# Reading a minibinder's interface with an Hsp90 activator homologue

The starting design is a 65-residue minibinder that rests two helices and a loop against its target, an Activator of Hsp90 ATPase homologue 1/2-like C-terminal domain-containing protein.

Target: MEAKNEGKPVVKEVVLNAPIVKVWKAITNKNDMKQWYFDLEDFRPEVGFEFQFYGGNDEKKYLHLCQIKELIPARKLAYSWRYDGYPGNSLVSFELFPEGQKTRLRLTHEGLESFGTNHPDLAKANFVEGWNTIIGESIKKFVE

Starting design: LRPPYDIMTPAEKREWNRLARIALYFFGLAEDLADRPRDSRRAFRRHEVAIGAFAALWERVAARQ

Predicted complex (target, then binder):
């Protein structure tokens, strides 16, 4: 769909010097996620489980509303991702690929165009920057 | 090519899940025993065996594509 570049998903991939079950724990354990990701208050890795968290910048925090759509142990976690009080819905997927004793992690965030253009904080570029930090730096420092 | 997990048989998926649980258990045990280095190393070796079996399952399934 070359004509809809603005609808193109954000994809961030990193190779982590950590075994795949450590990375899986890091993305499914709320106490681990509090250290590198967000404070999810409550999280159970079950399809259909709904969870929420605040995130944003120094000026404004946004309430994220998420529902787990797919869960395959040590392979894939996917959940919907929308904002309370704002239109649109998106999908975040974490995929794990074993590479010996290391793990390749792929983050995909699709459907960002559904948030529209009326809210600059929800622009795709902010998600690209955020995922570059979270996936490229924070989880790496946590699991390595 | 399809990710190997997507073409696993039900038996292979059960083995994948079993190996993931074993590997996670012994990884955590090795961390919990950080102040007892011989016991920690023993737990970590069992983790490594499970990870090796886990990677081997992935590779066997990948190879039949």
């Amino acid at each position: 769909m070359e004509a809809k570049n603005e609808g193109k998903p954000v994809v961030k991939e990193v190779v982590l010097n950590a075994p795949i079950v450590k990375v899986w724990k890091a993305i499914t354990n709320k106490n681990d996620m509090k250290q590198w990701y967000f404070d999810l208050e409550d999280f159970r890795p079950e399809v259909g489980f709904e969870f929420q968290f605040y995130g944003g910048n120094d000026e404004k925090k946004y309430l994220h509303l998420c529902q787990i759509k797919e869960l395959i142990p040590a392979r894939k976690l996917a959940y919907s991702w929308r904002y309370d009080g704002y239109p649109g819905n998106s999908l975040v997927s974490f995929e794990l690929f074993p590479e010996g004793q290391k793990t390749r992690l792929r983050l995909t965030h699709e459907g960002l165009e559904s948030f529209g253009t009326n809210h600059p904080d929800l622009a795709k570029a902010n998600f690209v920057e955020g995922w570059n930090t979270i996936i490229g730096e924070s989880i790496k420092k946590f699991v390595e | 090519l399809r990710p190997p997990y997507d073409i696993m048989t039900p038996a292979e998926k059960r083995e994948w899940n079993r190996l993931a649980r074993i590997a996670l258990y012994f990884f955590g045990l090795a961390e919990d025993l950080a102040d007892r280095p011989r016991d920690s190393r023993r737990a970590f070796r069992r983790h490594e065996v499970a990870i090796g079996a886990f990677a081997a399952l992935w590779e066997r399934v990948a190879a039949r594509q």

On the binder's first helix, A23, L24 and F27 cover the target helix bearing V21, K22 and K25, while W16 and N17 meet target loop residue P73. On the second, F54 lies against target I20 and A74, and W58 against target F97 and P98. The binder's loop sets Y5 on target I72 and R75.

All structures and binding outcomes here are computed, not measured.

## Design 1

Problem: How do A23E, L24E and F54I alter target recognition?

Solution: Predicted recognition worsens. Binder A23 and L24 originally cover target V21, so glutamates plausibly put charge against a hydrophobic surface. The variant cannot be placed reliably, leaving its contacts unknown.

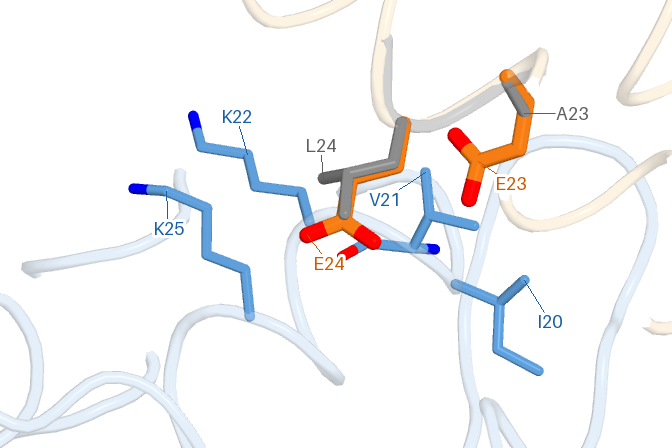
L24E and A23E overlaid on the earlier pose near target V21 and K25, with old side chains gray, new ones orange and target residues blue. These views use one predicted model apiece and draw its polar contacts as dashes; the text goes by what most predictions agree on, which may be fewer bonds.

## Design 2

Problem: Do L24R, F27Y and I51S improve binding, or are they a liability?

Solution: They are a predicted liability. No dependable pose emerges, but arginine seems ill suited to replace a leucine lying against nonpolar V21 and positive K25 of the target.

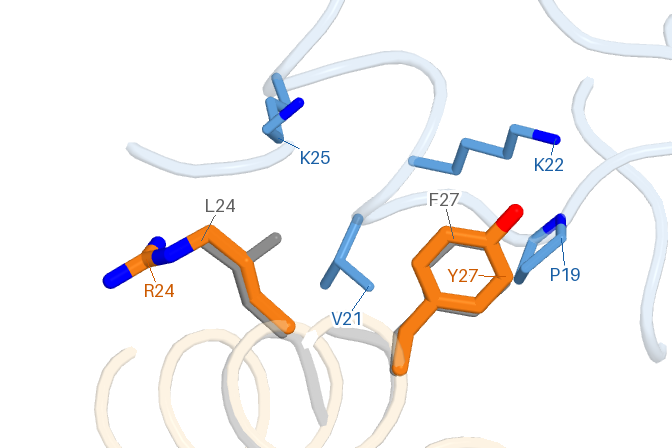
F27Y and L24R overlaid on the earlier pose near target V21, K22 and K25.

## Design 3

Problem: Do W16V, I51E and F54Y disrupt association?

Solution: No, modelled association is about the same, and the start remains the running best. V16 loses tryptophan's hydrogen bond to the target's P73 backbone, while E51 and Y54 gain bonds to the backbone of target I20 and A74, respectively. These changes may offset one another.

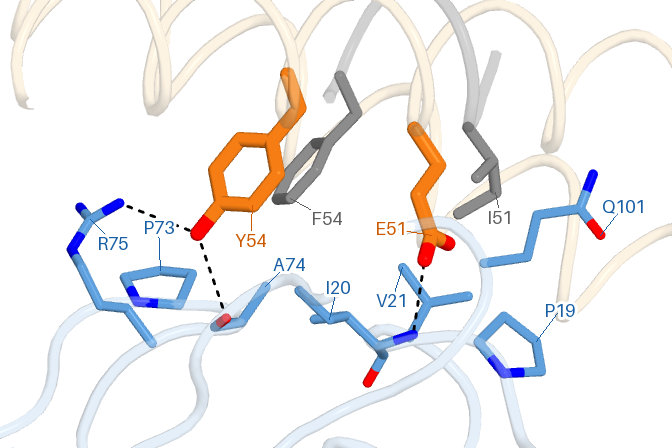
I51E and F54Y beside target P19, I20 and A74.

## Design 4

Problem: Do F54M and A55S weaken binding?

Solution: No, they greatly strengthen predicted binding, making this the running best. M54 only grazes target I20 and A74, and S55 brushes target G100, which hardly explains the gain. Perhaps the binder settles better overall: its D6 gains a salt bridge to target R75, and its F27 reaches target V21 and K25.

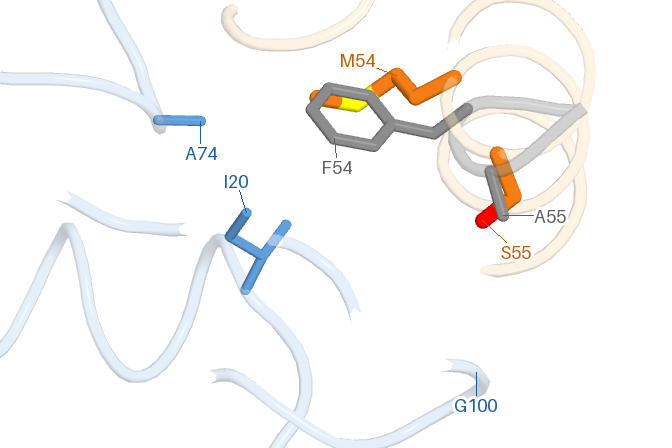
F54M and A55S beside target I20, A74 and G100.

## Design 5

Problem: Are P3L, N17F and A20V likely to strengthen binding?

Solution: No, they are expected to weaken it sharply. L3 loses proline's contact with target F97, F17 adds target I72, and V20 meets target A74 instead of P73. Added bulk may unseat the binder, whose D6 salt bridge disappears.

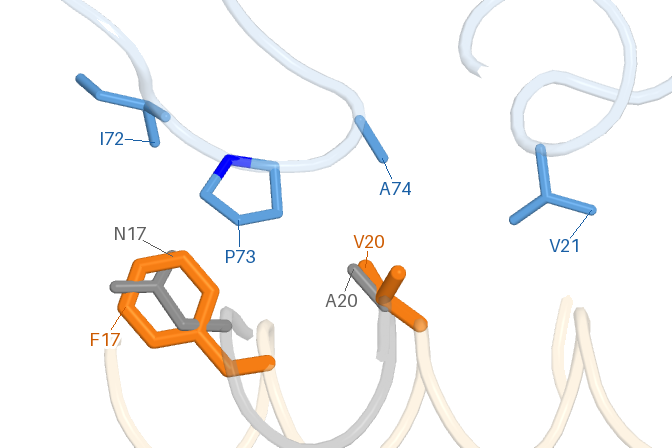
A20V and N17F beside target I72, P73 and A74.

## Design 6

Problem: How do R21W, L24M and W58M alter recognition?

Solution: Computed recognition worsens greatly. W21 finds no stable partner, and M24 keeps contact with target V21. Where W58 spans target R75, F97 and P98, methionine reaches only P98, suggesting that the broad ring matters.

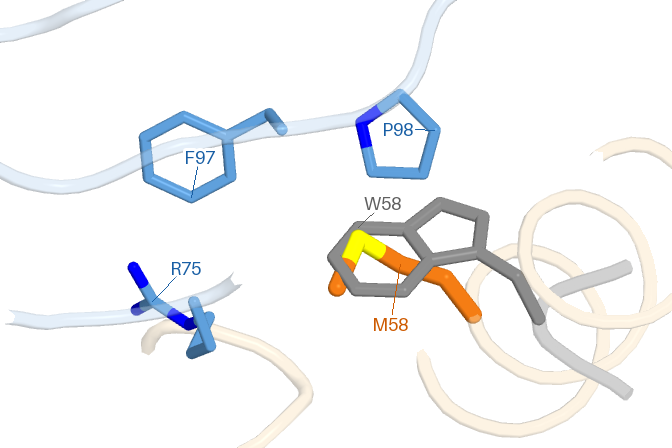
W58M beside target R75, F97 and P98.

## Design 7

Problem: Do A20W and E31I help binding or hinder it?

Solution: They are predicted to hinder it severely. The pose is uncertain, but tryptophan may not fit where alanine meets target P73, and isoleucine cannot keep E31's salt bridge to target K25.

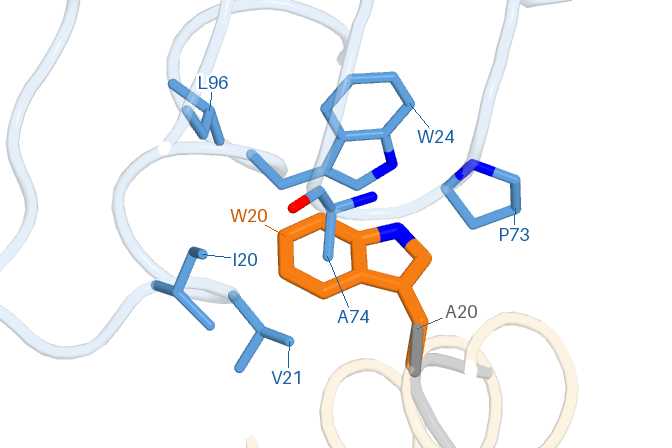
A20W overlaid on the earlier pose near target W24, P73 and A74.

## Design 8

Problem: Do Y5F and F27Y disrupt association?

Solution: Yes, modelled association suffers greatly. One ring loses a hydroxyl and the other gains one, yet F5 still meets target I72 and R75, and Y27 still covers target V21, K22 and K25. The contacts do not explain this loss.

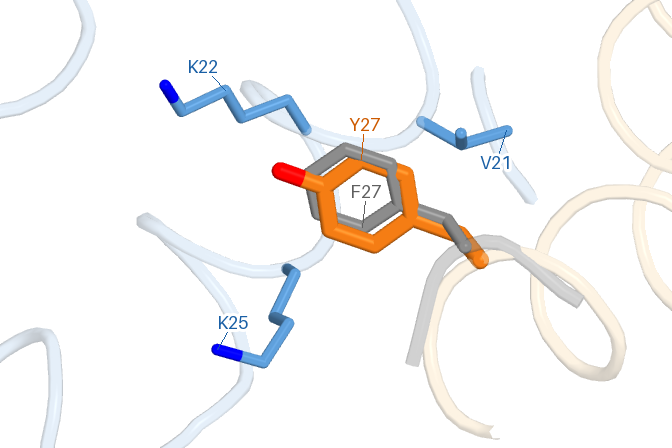
F27Y beside target V21, K22 and K25.

## Design 9

Problem: Do L24I, G28E and I51D weaken binding?

Solution: No, predicted binding strengthens, and all three join the running best. Binder I24 touches target W24 as well as V21, perhaps because its branching fits better. E28 brings a complementary charge near target K25. D51 gives up isoleucine's contact with target V21, which binder H47 now meets. No single edit can take the credit.

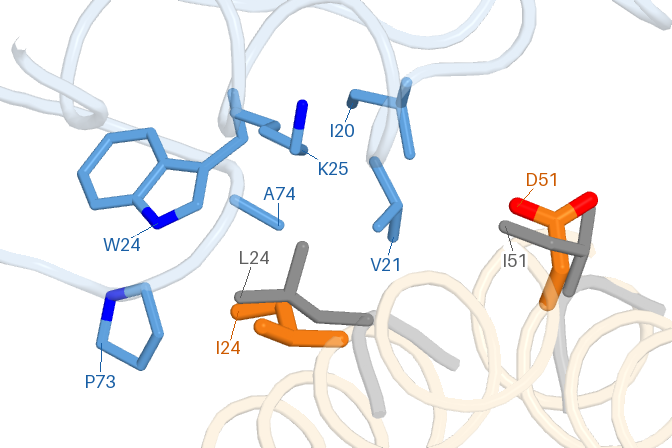
L24I and I51D beside target I20, V21 and W24.

## Design 10

Problem: Are Y5F, I24W and W58F likely to strengthen binding?

Solution: No, much weaker binding is expected. F5 trades target I72 for F97, the new tryptophan trades target V21 for K25, and F58 loses target R75. The resized side chains may spoil the fit, as binder A20 also parts from target P73.

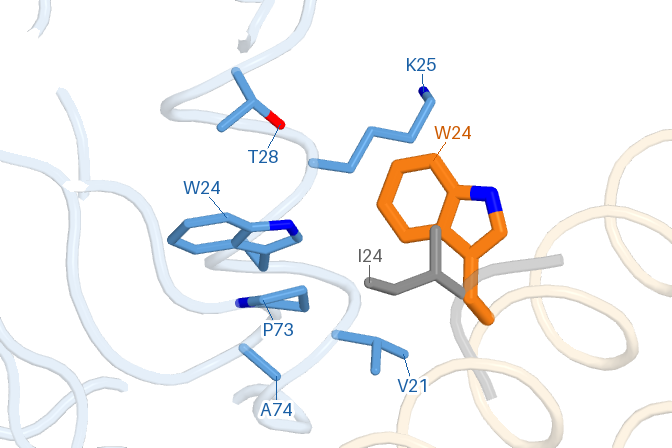
I24W beside target V21, W24 and K25.

## Design 11

Problem: How do Y5E, A20E and E28R alter recognition?

Solution: Predicted recognition is far worse. With no trustworthy pose, the reasons are inferred: glutamates replace side chains nestled against target I72 and P73, and arginine may repel target K25.

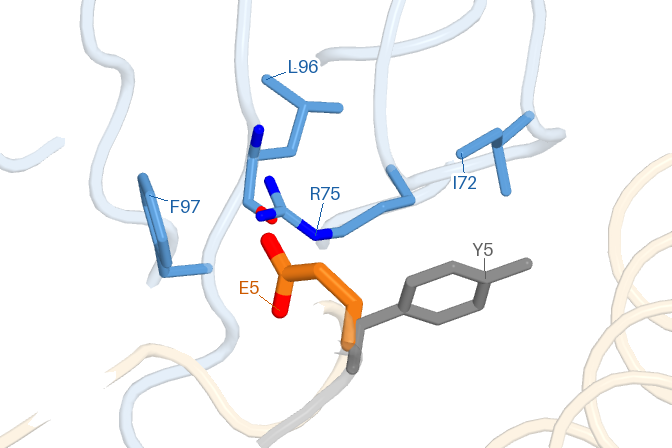
Y5E overlaid on the earlier pose near target I72 and R75.

## Design 12

Problem: Do A20Y and W58R improve binding, or are they a liability?

Solution: They are a computed liability. The binder adopts a different pose, with Y20 hydrogen-bonding to target W24. R58 loses tryptophan's packing and pairs with target E70, but lies near the like-charged target R75. The new contacts apparently fail to compensate.

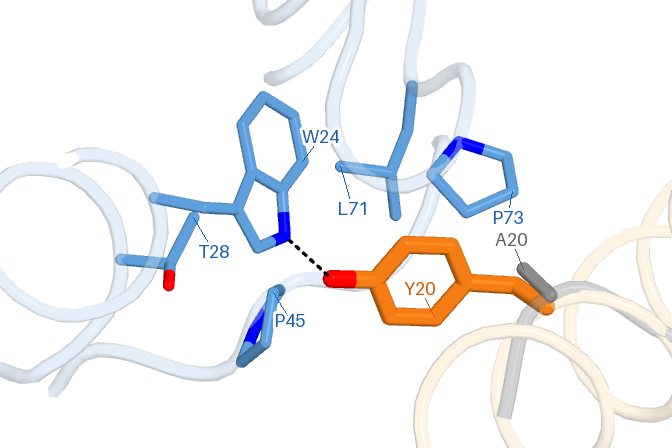
A20Y near target W24, P45, L71 and P73, with the old binder overlaid on the new pose.

## Design 13

Problem: Do D6Y, H47F and D51M disrupt association?

Solution: Yes, predicted association weakens. The pose shifts, and Y6 exchanges aspartate's salt bridge with target R75 for a hydrogen bond to target E70. F47 moves to target P19, while M51 takes over target V21. Binder Y5 also leaves target R75, whose loss may outweigh the gains.

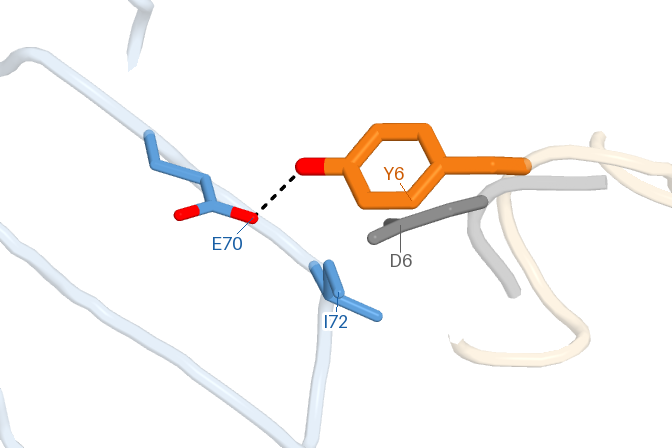
D6Y near target E70 and I72, with the old binder overlaid on the new pose.

## Design 14

Problem: Do A20I, A23E and I24R weaken binding?

Solution: Yes, predicted binding falls steeply. The variant has no reliable placement. Two new charges would border target V21, and isoleucine may crowd target P73.

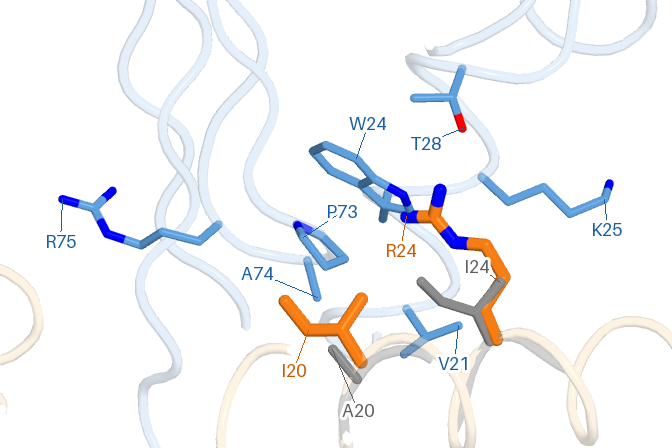
I24R and A20I overlaid on the earlier pose near target V21, W24 and P73.

## Design 15

Problem: Are P3D, W16Y and N17A likely to strengthen binding?

Solution: No, they are expected to weaken it. Y16 and A17 both lose hold of target P73. D3 gains a salt bridge to target R75, but binder D6 loses its own, so there is probably little compensation.

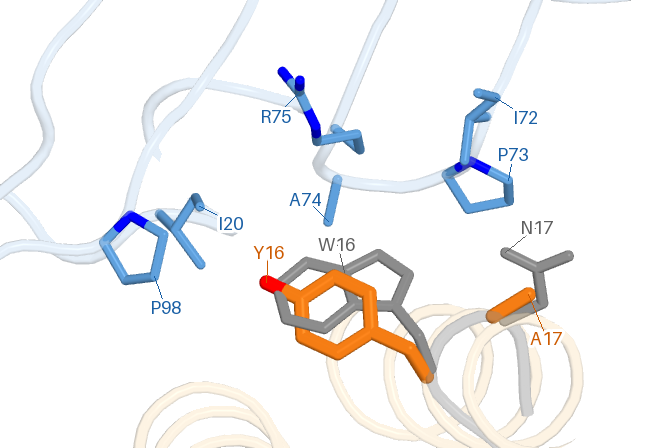
W16Y and N17A beside target I20, P73 and P98.

## Design 16

Problem: How do W16L and F27E alter recognition?

Solution: Modelled recognition worsens sharply. The pose is unresolved, but leucine cannot supply tryptophan's hydrogen bond to target P73. Glutamate, despite the nearby lysines, probably cannot replace a ring spread across target V21, K22 and K25.

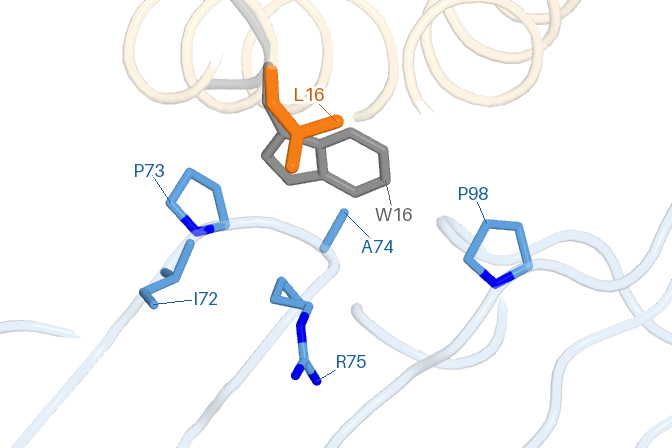
W16L overlaid on the earlier pose near target P73, A74, R75 and P98.

## Design 17

Problem: Are A20E and A23M an asset or a liability?

Solution: They are a large predicted liability. No convincing pose is found. Burying glutamate against target P73 may be costly, and methionine may lack room where alanine skims target V21.

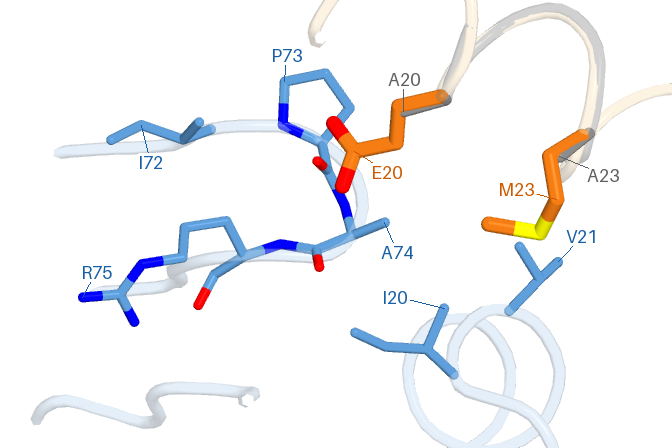
A20E and A23M overlaid on the earlier pose near target V21 and P73.

## Design 18

Problem: Do I24L and M54D disrupt association?

Solution: Yes, computed association is severely disrupted. The new contacts are uncertain, but leucine serves at binder position 24 in earlier running bests. Suspicion therefore falls on D54, a charge beside the target's nonpolar I20 and A74.

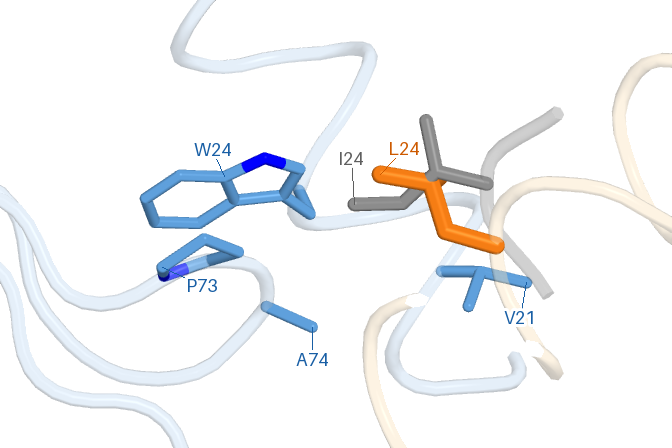
I24L beside target V21 and W24.

## What the target wants

The best overall is design 9, which carries F54M, A55S, L24I, G28E and I51D and is predicted to bind far better than the start.

Final design: LRPPYDIMTPAEKREWNRLARIAIYFFELAEDLADRPRDSRRAFRRHEVADGAMSALWERVAARQ

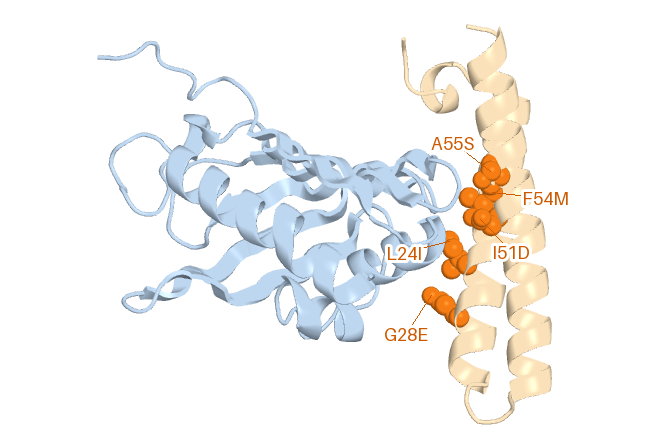
The final complex, with the target pale blue, the binder pale orange and side chains that differ from the start as orange spheres.

Because the edits come in groups, preferences at single positions are inferences. Against the target helix, the predictions favor a medium hydrophobic side chain at binder position 24, phenylalanine at 27, and acidic residues at 28 and 31 near target K25. Against target P73, they favor a small alanine at 20 and a hydrogen-bonding tryptophan at 16, though other edits may offset losing the latter. Along the target strands, they favor binder P3, Y5 and W58 for packing, with D6 pairing to target R75. Binder M54 and S55 do well together despite light contact, and position 51 tolerates an acid.

The predictions disfavor bulk at binder position 20, charge at 20, 23, 24, 27 or 54, and replacing Y5 or W58, even with another aromatic residue.